Designing a minibinder against an SRPBCC family protein

The binder covers a surface of an SRPBCC family protein from Solirubrobacterales where helices meet strands and loops. Nonpolar side chains line part of this surface, and several arginines lie around them. The binder has 86 residues and presents mainly a sheet of strands. All structures and binding changes here are computational predictions, not experimental observations.

Target sequence: MPKVRVRRTLAAPPAAVWAMVGDPHRLARWWPRAARVEDVSGRGFTLVLTSSRGREVRADQRMLAVERGRRCAWALQTEGTPFANVFASSETEVRLGPAADGATDVELELRQKMRGGARLGGPLVRRAGRRELRSALDALEEALAGA

Starting binder sequence: QSYLYFVNADGYSALISIDGDTIVVFIWDNSGDDSDPQMFVAAADDDGNFDVTFDVDFDDVEKVTLVLTKTDDGYTIEMTPVPRRR

Predicted complex (target, then binder):
């Protein structure tokens, strides 16, 4: 399965990082273009994304895995969104591990399969995904530094 | 109703997916620049059209304006890169 990964060691301790990344309500603090999160449950949540004019796009997510303090993953529900023409599936995963001096290793992974009509755009879309994950890590690092 | 478009303008390209009143757009520099493609989302106006400007991170262009006007069969599309001011 095609995957895009970015990794970074953050100075924050693992418990502090998990308090941010393991709680879907807090995705708006660090996830690109996320204005807020709604309808949080053990089964999933809705990302509400802003556009350039402040209008909102809703992107429902289904929870795939939660391993307290270590890992969480979710899948975009593509049906009824413009992502359905681009992705056959899109899954996001966050993994944490301890690092030296009380720091935290953070890995973000995006697993995407292209829809047939968008297949020629696959490499470009994966590069866009890498940019998005790097932006998320930048924002996460800033959010934790301001805590 | 969903649509998928590929457009070119002034050395920039976009893949545009439309489903109902929302779009996802991937924009890239076609001139051989190694800049990563950038993804954007937007929602339609009250008339079902899109008139949006994205802040982009390209060497020669700082904004891209995208105008999608609904027609009987889909949309007419105008993409306009906006050069950086010196």
């Amino acid at each position: 399965m095609p995957k895009v990964r970015v990794r970074r060691t953050l100075a924050a301790p693992p418990a502090a990082v998990w308090a941010m990344v393991g709680d879907p309500h807090r995705l708006a603090r660090w996830w690109p273009r996320a204005a807020r999160v709604e309808d949080v449950s053990g089964r999933g949540f809705t990302l509400v994304l802003t556009s350039s004019r402040g209008r909102e796009v809703r992107a429902d997510q289904r929870m795939l895995a939660v391993e307290r303090g270590r890992r969480c993953a979710w899948a975009l529900q593509t049906e009824g969104t413009p992502f359905a023409n681009v992705f056959a599936s899109s899954e996001t995963e966050v993994r944490l591990g301890p690092a030296a001096d009380g720091a935290t290793d953070v890995e973000l992974e995006l697993r995407q399969k292209m829809r047939g009509g968008a297949r020629l755009g696959g490499p470009l879309v994966r590069r866009a995904g890498r940019r998005e994950l790097r932006s998320a890590l930048d924002a996460l690092e800033e959010a934790l530094a301001g805590a | 109703q969903s649509y998928l478009y590929f457009v070119n303008a002034d050395g920039y390209s976009a893949l545009i997916s439309i489903d109902g009143d929302t779009i996802v757009v991937f924009i890239w520099d076609n001139s051989g620049d190694d800049s990563d493609p950038q993804m954007f989302v937007a929602a339609a106006d009250d008339d079902g059209n899109f008139d949006v400007t994205f802040d982009v991170d390209f060497d020669d262009v700082e904004k891209v304006t995208l105008v999608l006007t609904k027609t009987d069969d889909g949309y007419t599309i105008e993409m306009t890169p906006v050069p950086r001011r010196r």

At the start, the binder's second and third strands lie against target Pro82, Phe83, Asn85 and Val86. The third also reaches a helix at target Leu124, Val125 and Ala128. The following loop meets target Arg127 and Arg131, and the fourth strand runs past target Leu49, Arg55 and Val57. Each round mutates the running best, initially this design, and is compared with it.

Q: What does Thr22Glu do in the binder's third strand?

A: Predicted affinity is about unchanged, so the starting design stays. Glutamate lies against target Val57 and Pro82 as threonine does, presumably using its nonpolar stem. Elsewhere, new contacts with target Thr50 and Ser51 accompany lost hydrogen bonds to Ser52 and Arg55.

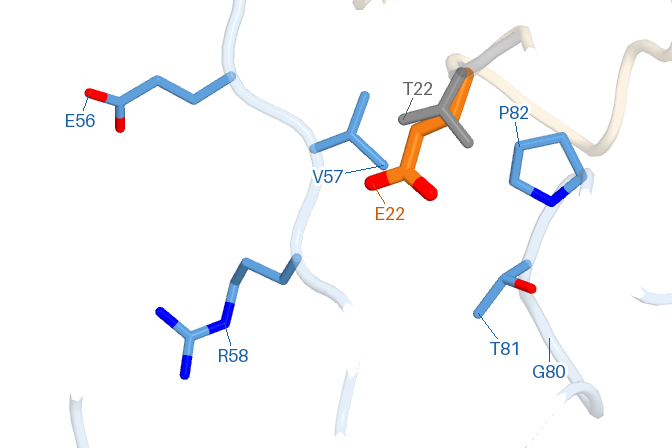
Thr22Glu near target Val57 and Pro82, with the old side chain gray, the new one orange and target residues blue. Each close-up shows one of several predicted models, with close polar atoms joined by dashes; the description keeps to bonds found in a majority of the models.

Q: How does Asp36Ser fare in the loop after the third strand?

A: It is expected to reduce affinity and is dropped. Serine still touches target Arg131 and forms a backbone hydrogen bond with it, but cannot keep aspartate's salt bridge to Arg127. Losing negative charge here, with none added nearby, probably accounts for the cost.

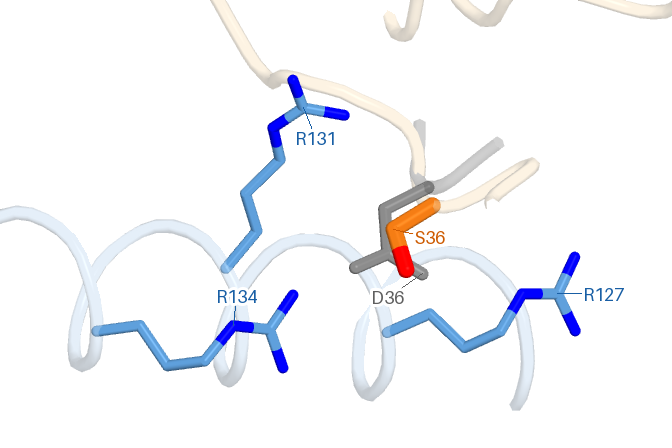
Asp36Ser with target Arg127, Arg131 and Arg134.

Q: What follows from Ile23Thr in the third strand with Asp45Gln in a loop?

A: The pair scores below the running best. Before and after, these positions only graze target Pro82 and Arg55, respectively, so their own contacts explain little. Binder Ile18 loses its backbone hydrogen bond to target Asn85, which suggests an indirect effect.

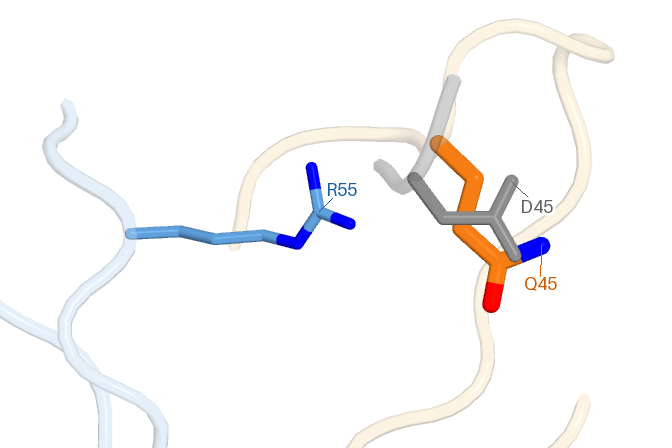
Asp45Gln beside target Arg55.

Q: And Asp34Tyr in the loop, with Ala43Arg in the fourth strand?

A: They are predicted to destabilize the complex severely, leaving no reliable placement for the binder. Asp34 lies at the fringe of target Arg127, and Ala43 rests on target Arg55. Removing an acid near one arginine and adding a positive charge beside another could both be unfavorable.

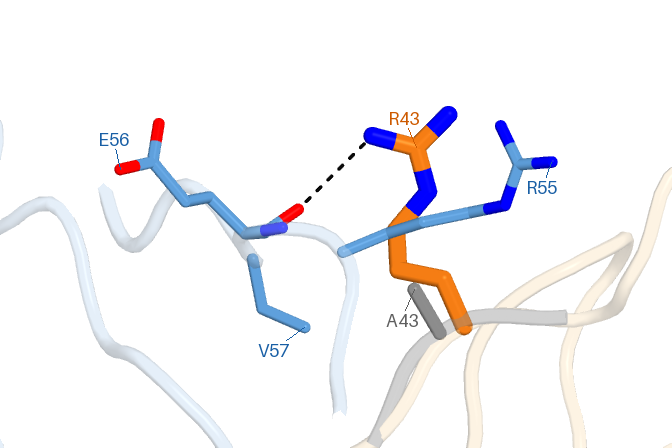
Ala43Arg with target Arg55, Glu56 and Val57.

Q: What happens with Asp45Lys and, in the fifth strand, Asp51Thr?

A: The variant scores far below the running best, and its binding position is uncertain. The aspartates make only glancing contact with target Arg55 and Arg53, respectively. Their charge may nevertheless help attract this arginine-rich edge.

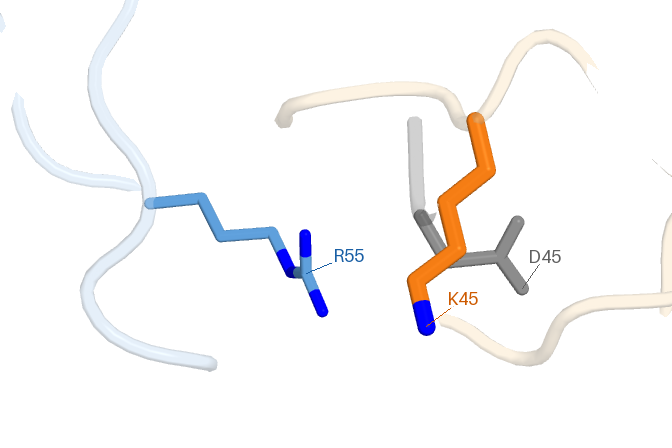
Asp45Lys near target Arg55, with the variant laid onto the earlier design's pose.

Q: How does Ser17Thr in the second strand combine with Asp36Ala?

A: A large drop in affinity is expected, with no dependable arrangement of the complex. Binder Ser17 hydrogen-bonds to target Asn85 and the backbone of Pro82, a setting that threonine's extra methyl might crowd. Alanine also removes the acid facing target Arg127, so either mutation could be responsible.

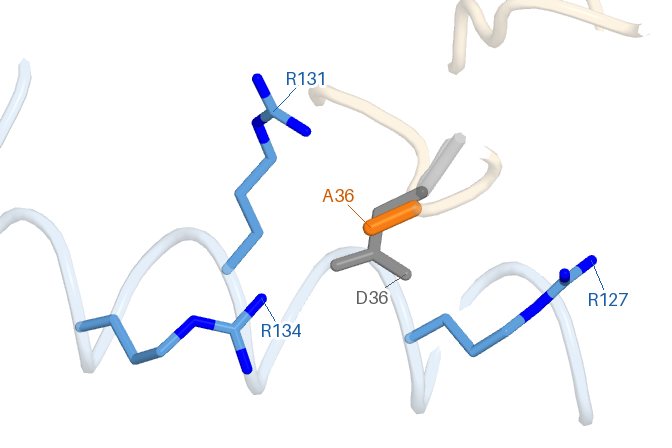
Asp36Ala with target Arg127, Arg131 and Arg134.

Q: What about Ser17Asn alone?

A: It is predicted to destabilize the complex. Asparagine gives up serine's hydrogen bonds and only brushes target Val86 and Ala118. The binder shifts, and its Ser2 and Ile18 also lose their bonds to target Asn85. The site seems sized for a small hydroxyl group.

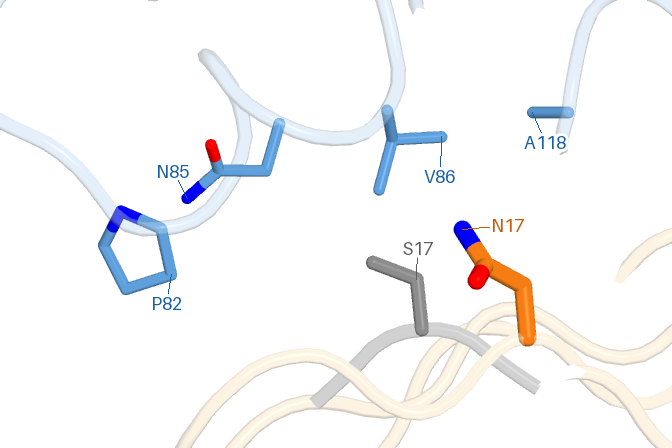
Ser17Asn with target Pro82, Asn85, Val86 and Ala118.

Q: What comes of Asp19His in the second strand together with Thr22Glu?

A: The pair is expected to enhance affinity and becomes the running best. Aspartate's hydrogen bond to the backbone of target Thr81 disappears, but histidine lies against Gly80 as well as Thr81 and Pro82. Glu22 keeps threonine's contacts. Since Thr22Glu alone makes little difference, the histidine ring's broader coverage probably supplies the gain, though it may depend on Glu22.

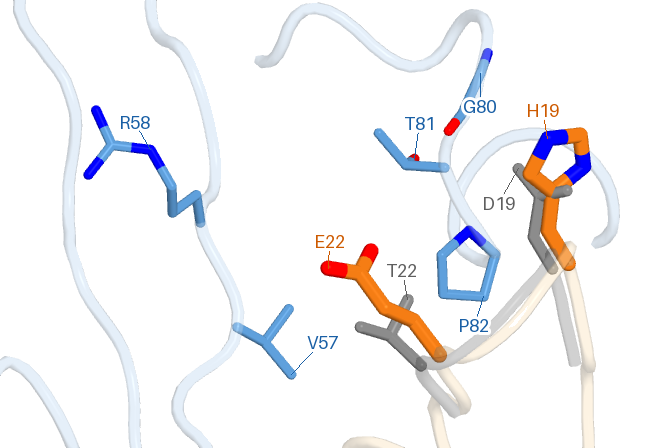
Asp19His and Thr22Glu with target Val57, Arg58, Gly80, Thr81 and Pro82.

Q: What is the effect of Ile23Val and Asp36Glu, plus Met39Ala and Val41Glu in the fourth strand?

A: This set scores far below the running best and yields no trustworthy pose. Binder Val41 normally sits on target Leu49, Thr50 and Val57, where burying a charge is likely to be costly. Shortening Met39 or lengthening the acid that pairs with target Arg127 and Arg134 could also contribute.

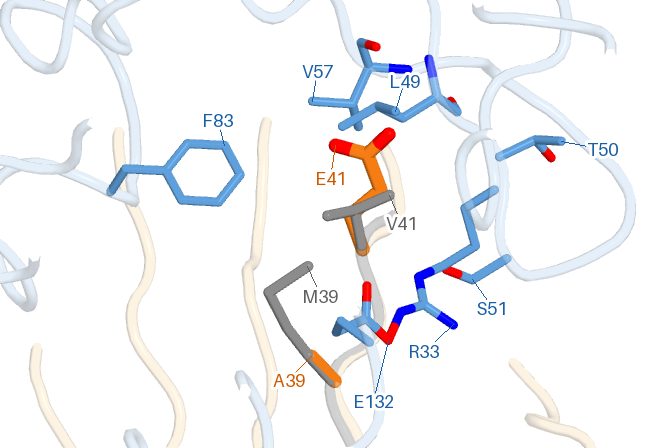
Val41Glu and Met39Ala near target Arg33, Leu49, Val57 and Phe83, with the variant laid onto the earlier design's pose.

Q: How do Ile18Phe in the second strand and Pro37Gln in the loop fare?

A: Predicted affinity falls sharply, and the binder cannot be placed with confidence. Pro37 fits against target Leu124, Arg127 and Ala128, and glutamine may sacrifice both that fit and the loop's stiffness. A larger residue at 18 might also disturb the backbone that bonds to target Asn85.

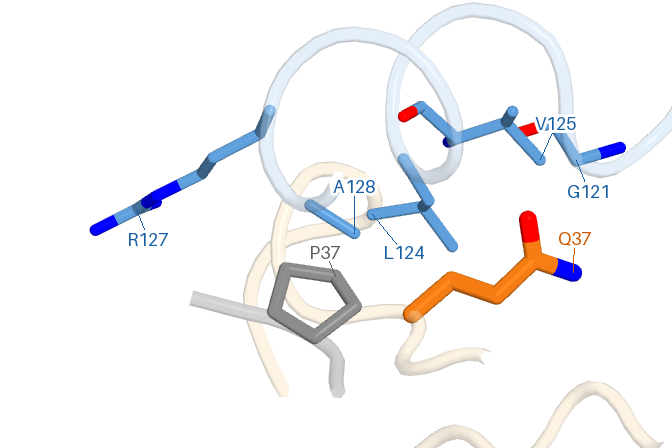
Pro37Gln with target Leu124, Val125, Arg127 and Ala128.

Q: What about Gln38Tyr, Met39Gln and Val41Ile in the fourth strand, with Phe54Leu in the fifth?

A: Together they are expected to reduce affinity. Tyr38 adds a hydrogen bond to target Arg131, and Gln39 keeps the backbone bond to Arg33. Ile41 reaches target Phe83 but leaves Thr50 and Ser51, while Leu54 loses phenylalanine's contact with Ser51 and Ser52. Binder Asp57 also loses its salt bridge to target Arg131. The losses apparently outweigh the additions.

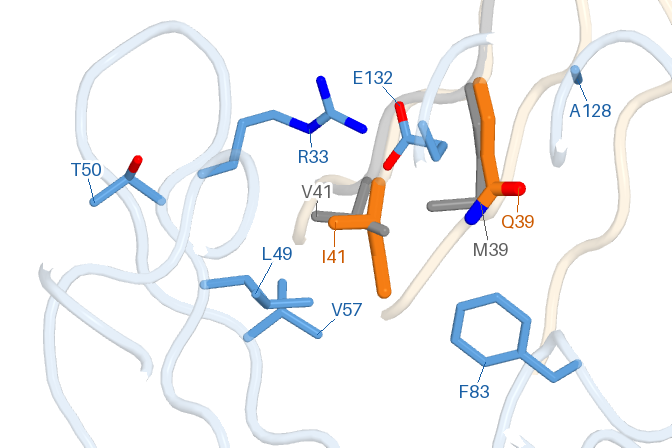
Val41Ile and Met39Gln with target Arg33, Leu49, Val57 and Phe83.

Q: What does Ser35Asp do in the loop?

A: It scores about level with the running best and is not kept. Both residues make a backbone hydrogen bond with target Arg127, and the added charge finds no salt-bridge partner here.

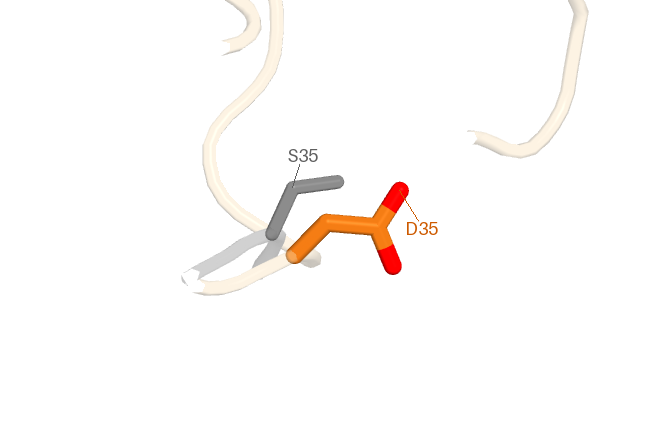
Ser35Asp, with no target residue close enough to be drawn.

Q: And Ala42Gly in the fourth strand?

A: It is predicted to stabilize the complex and is carried forward. Alanine skims target Val57, and glycine skims both Arg55 and Val57. Binder Asp46 loses a salt bridge to target Arg55, and Phe54 loses contact with target Ser52. The contacts do not explain the gain, though a more flexible backbone might help the strand settle.

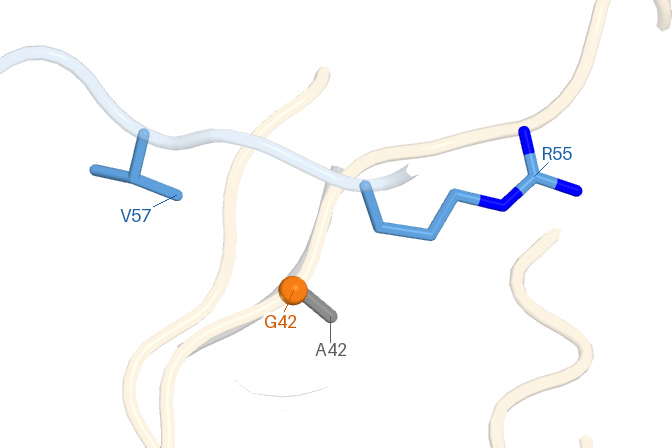
Ala42Gly beside target Arg55 and Val57.

Q: What follows from Ser17His with Thr53Gln in the fifth strand?

A: The variant scores far below the running best. Gln53, replacing a residue with little contact, gains backbone bonding to target Ser52 and touches Arg53. His17 rests on target Val86 but lacks serine's bonds to Pro82 and Asn85, and binder Ile18 loses its bond to Asn85. As with asparagine, extra bulk at 17 appears disruptive.

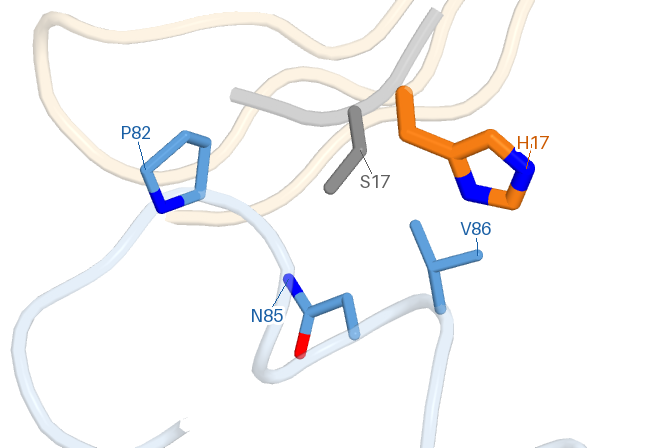
Ser17His with target Pro82, Asn85 and Val86.

Q: How does the binder respond to Glu22Lys, Val24Leu, Pro37Met and Met39Phe?

A: These are expected to reduce affinity greatly. Lys22 trades contact with target Val57 for a bond to the backbone of Glu56, while Leu24 stays on target Pro82 and Phe83. Phe39 lies against target Arg33 and Glu132 instead of Phe83. Met37 reaches target Val125 and Ala128 but leaves Arg127, as do binder Ser35 and Asp36. That loosened loop may be the main cost, though no mutation is isolated.

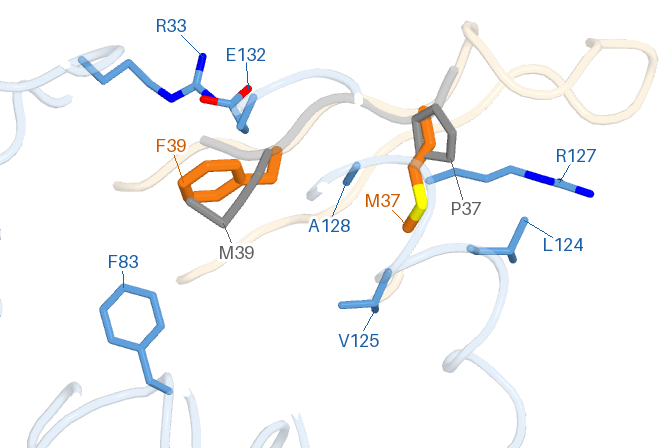
Pro37Met and Met39Phe with target Arg33, Phe83, Leu124, Arg127 and Glu132.

Q: What about Phe6Leu in the first strand, with Ser35Asp, Asp36Ser and Met39Phe?

A: This combination scores above the running best and replaces it. Position 6 has no stable target contact either way. Ser36 withdraws from the target, but Asp35 now forms a salt bridge with target Arg134 and a backbone bond with Arg131. Phe39 keeps methionine's contact with target Phe83 and adds packing against Arg33 and Glu132. Moving the acid may compensate for Asp36Ser, which is unfavorable alone, but the credit belongs to the whole set.

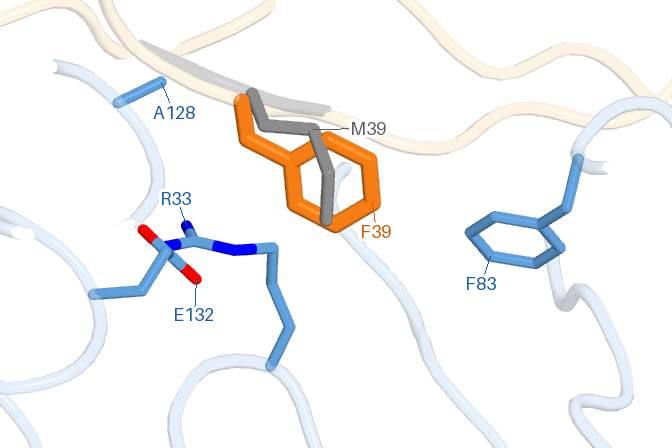
Met39Phe with target Arg33, Phe83, Ala128 and Glu132.

Q: What happens with Tyr3Thr in the first strand and Val24Arg in the third?

A: They are predicted to destabilize the complex heavily, and no convincing binding mode emerges. Binder Tyr3 makes a backbone bond with target Asn85, which threonine could in principle retain. Arg24 is the likelier problem, putting a long, charged side chain where valine meets nonpolar target Pro82 and Phe83.

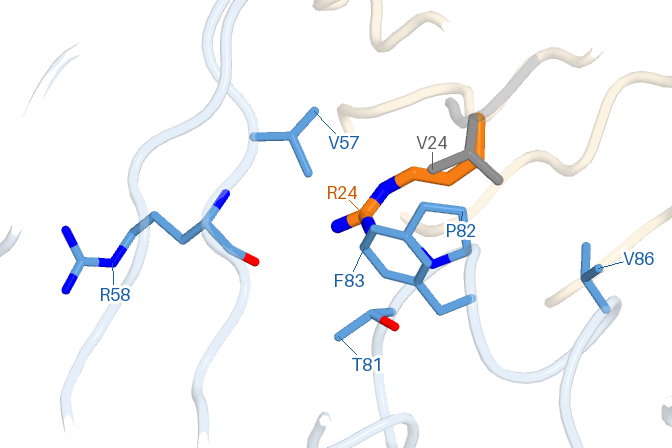
Val24Arg near target Pro82, Phe83 and Val86, with the variant laid onto the earlier design's pose.

Q: How do Leu15Val in the second strand, Trp28Ile in the third, Asp34Glu and Gln38Tyr fare?

A: They score far below the running best. Val15 gains packing on target Gly121 and Val125, Ile28 keeps Leu124 and adds Arg127, and Tyr38 stays on Arg131. However, Glu34 loses aspartate's salt bridge to target Arg127, and binder Phe26 leaves target Ala128. These losses, along with the missing tryptophan ring, may explain the decline.

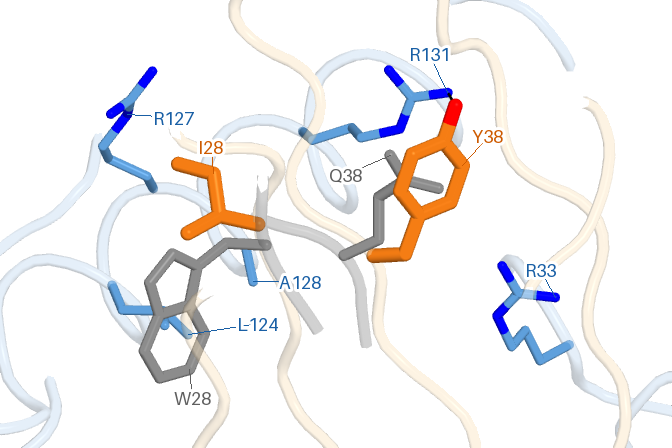
Gln38Tyr and Trp28Ile with target Leu124, Arg127, Ala128 and Arg131.

The best design overall comes from round 16 and carries Phe6Leu, Asp19His, Thr22Glu, Ser35Asp, Asp36Ser, Met39Phe and Ala42Gly. It scores far above the start, with a confidently predicted interface.

Final binder sequence: QSYLYLVNADGYSALISIHGDEIVVFIWDNSGDDDSPQFFVGAADDDGNFDVTFDVDFDDVEKVTLVLTKTDDGYTIEMTPVPRRR

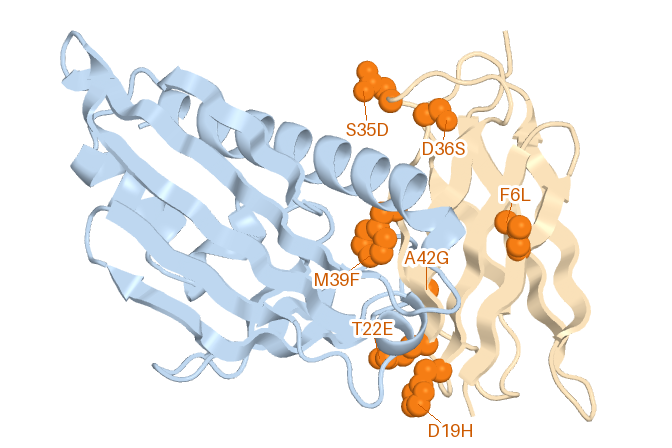
The final complex, with the target pale blue, the binder pale orange and side chains that differ from the start as orange spheres.

Against this target, the predictions favor a nonpolar center. Binder Val24 covers target Pro82 and Phe83, Phe26 covers Val86, Val125 and Ala128, and Val41 covers Leu49 and Val57. Binder Trp28 and Pro37 meet target Leu124, while Phe39 spans target Arg33, Phe83 and Glu132. Beside this center, they favor a small serine at 17 to bond with target Pro82 and Asn85, histidine at 19 over target Gly80 to Pro82, and glycine at 42.

At the rim, they favor acids that reach the target's arginines, with binder Asp34 facing Arg127, Asp35 facing Arg134 and Asp57 facing Arg131. They disfavor enlarging Ser17 or removing an acid from that loop without a replacement. Judging only from combined mutations, it also seems best to avoid replacing Pro37, burying charge at 24 or 41, and placing positive side chains near target Arg55.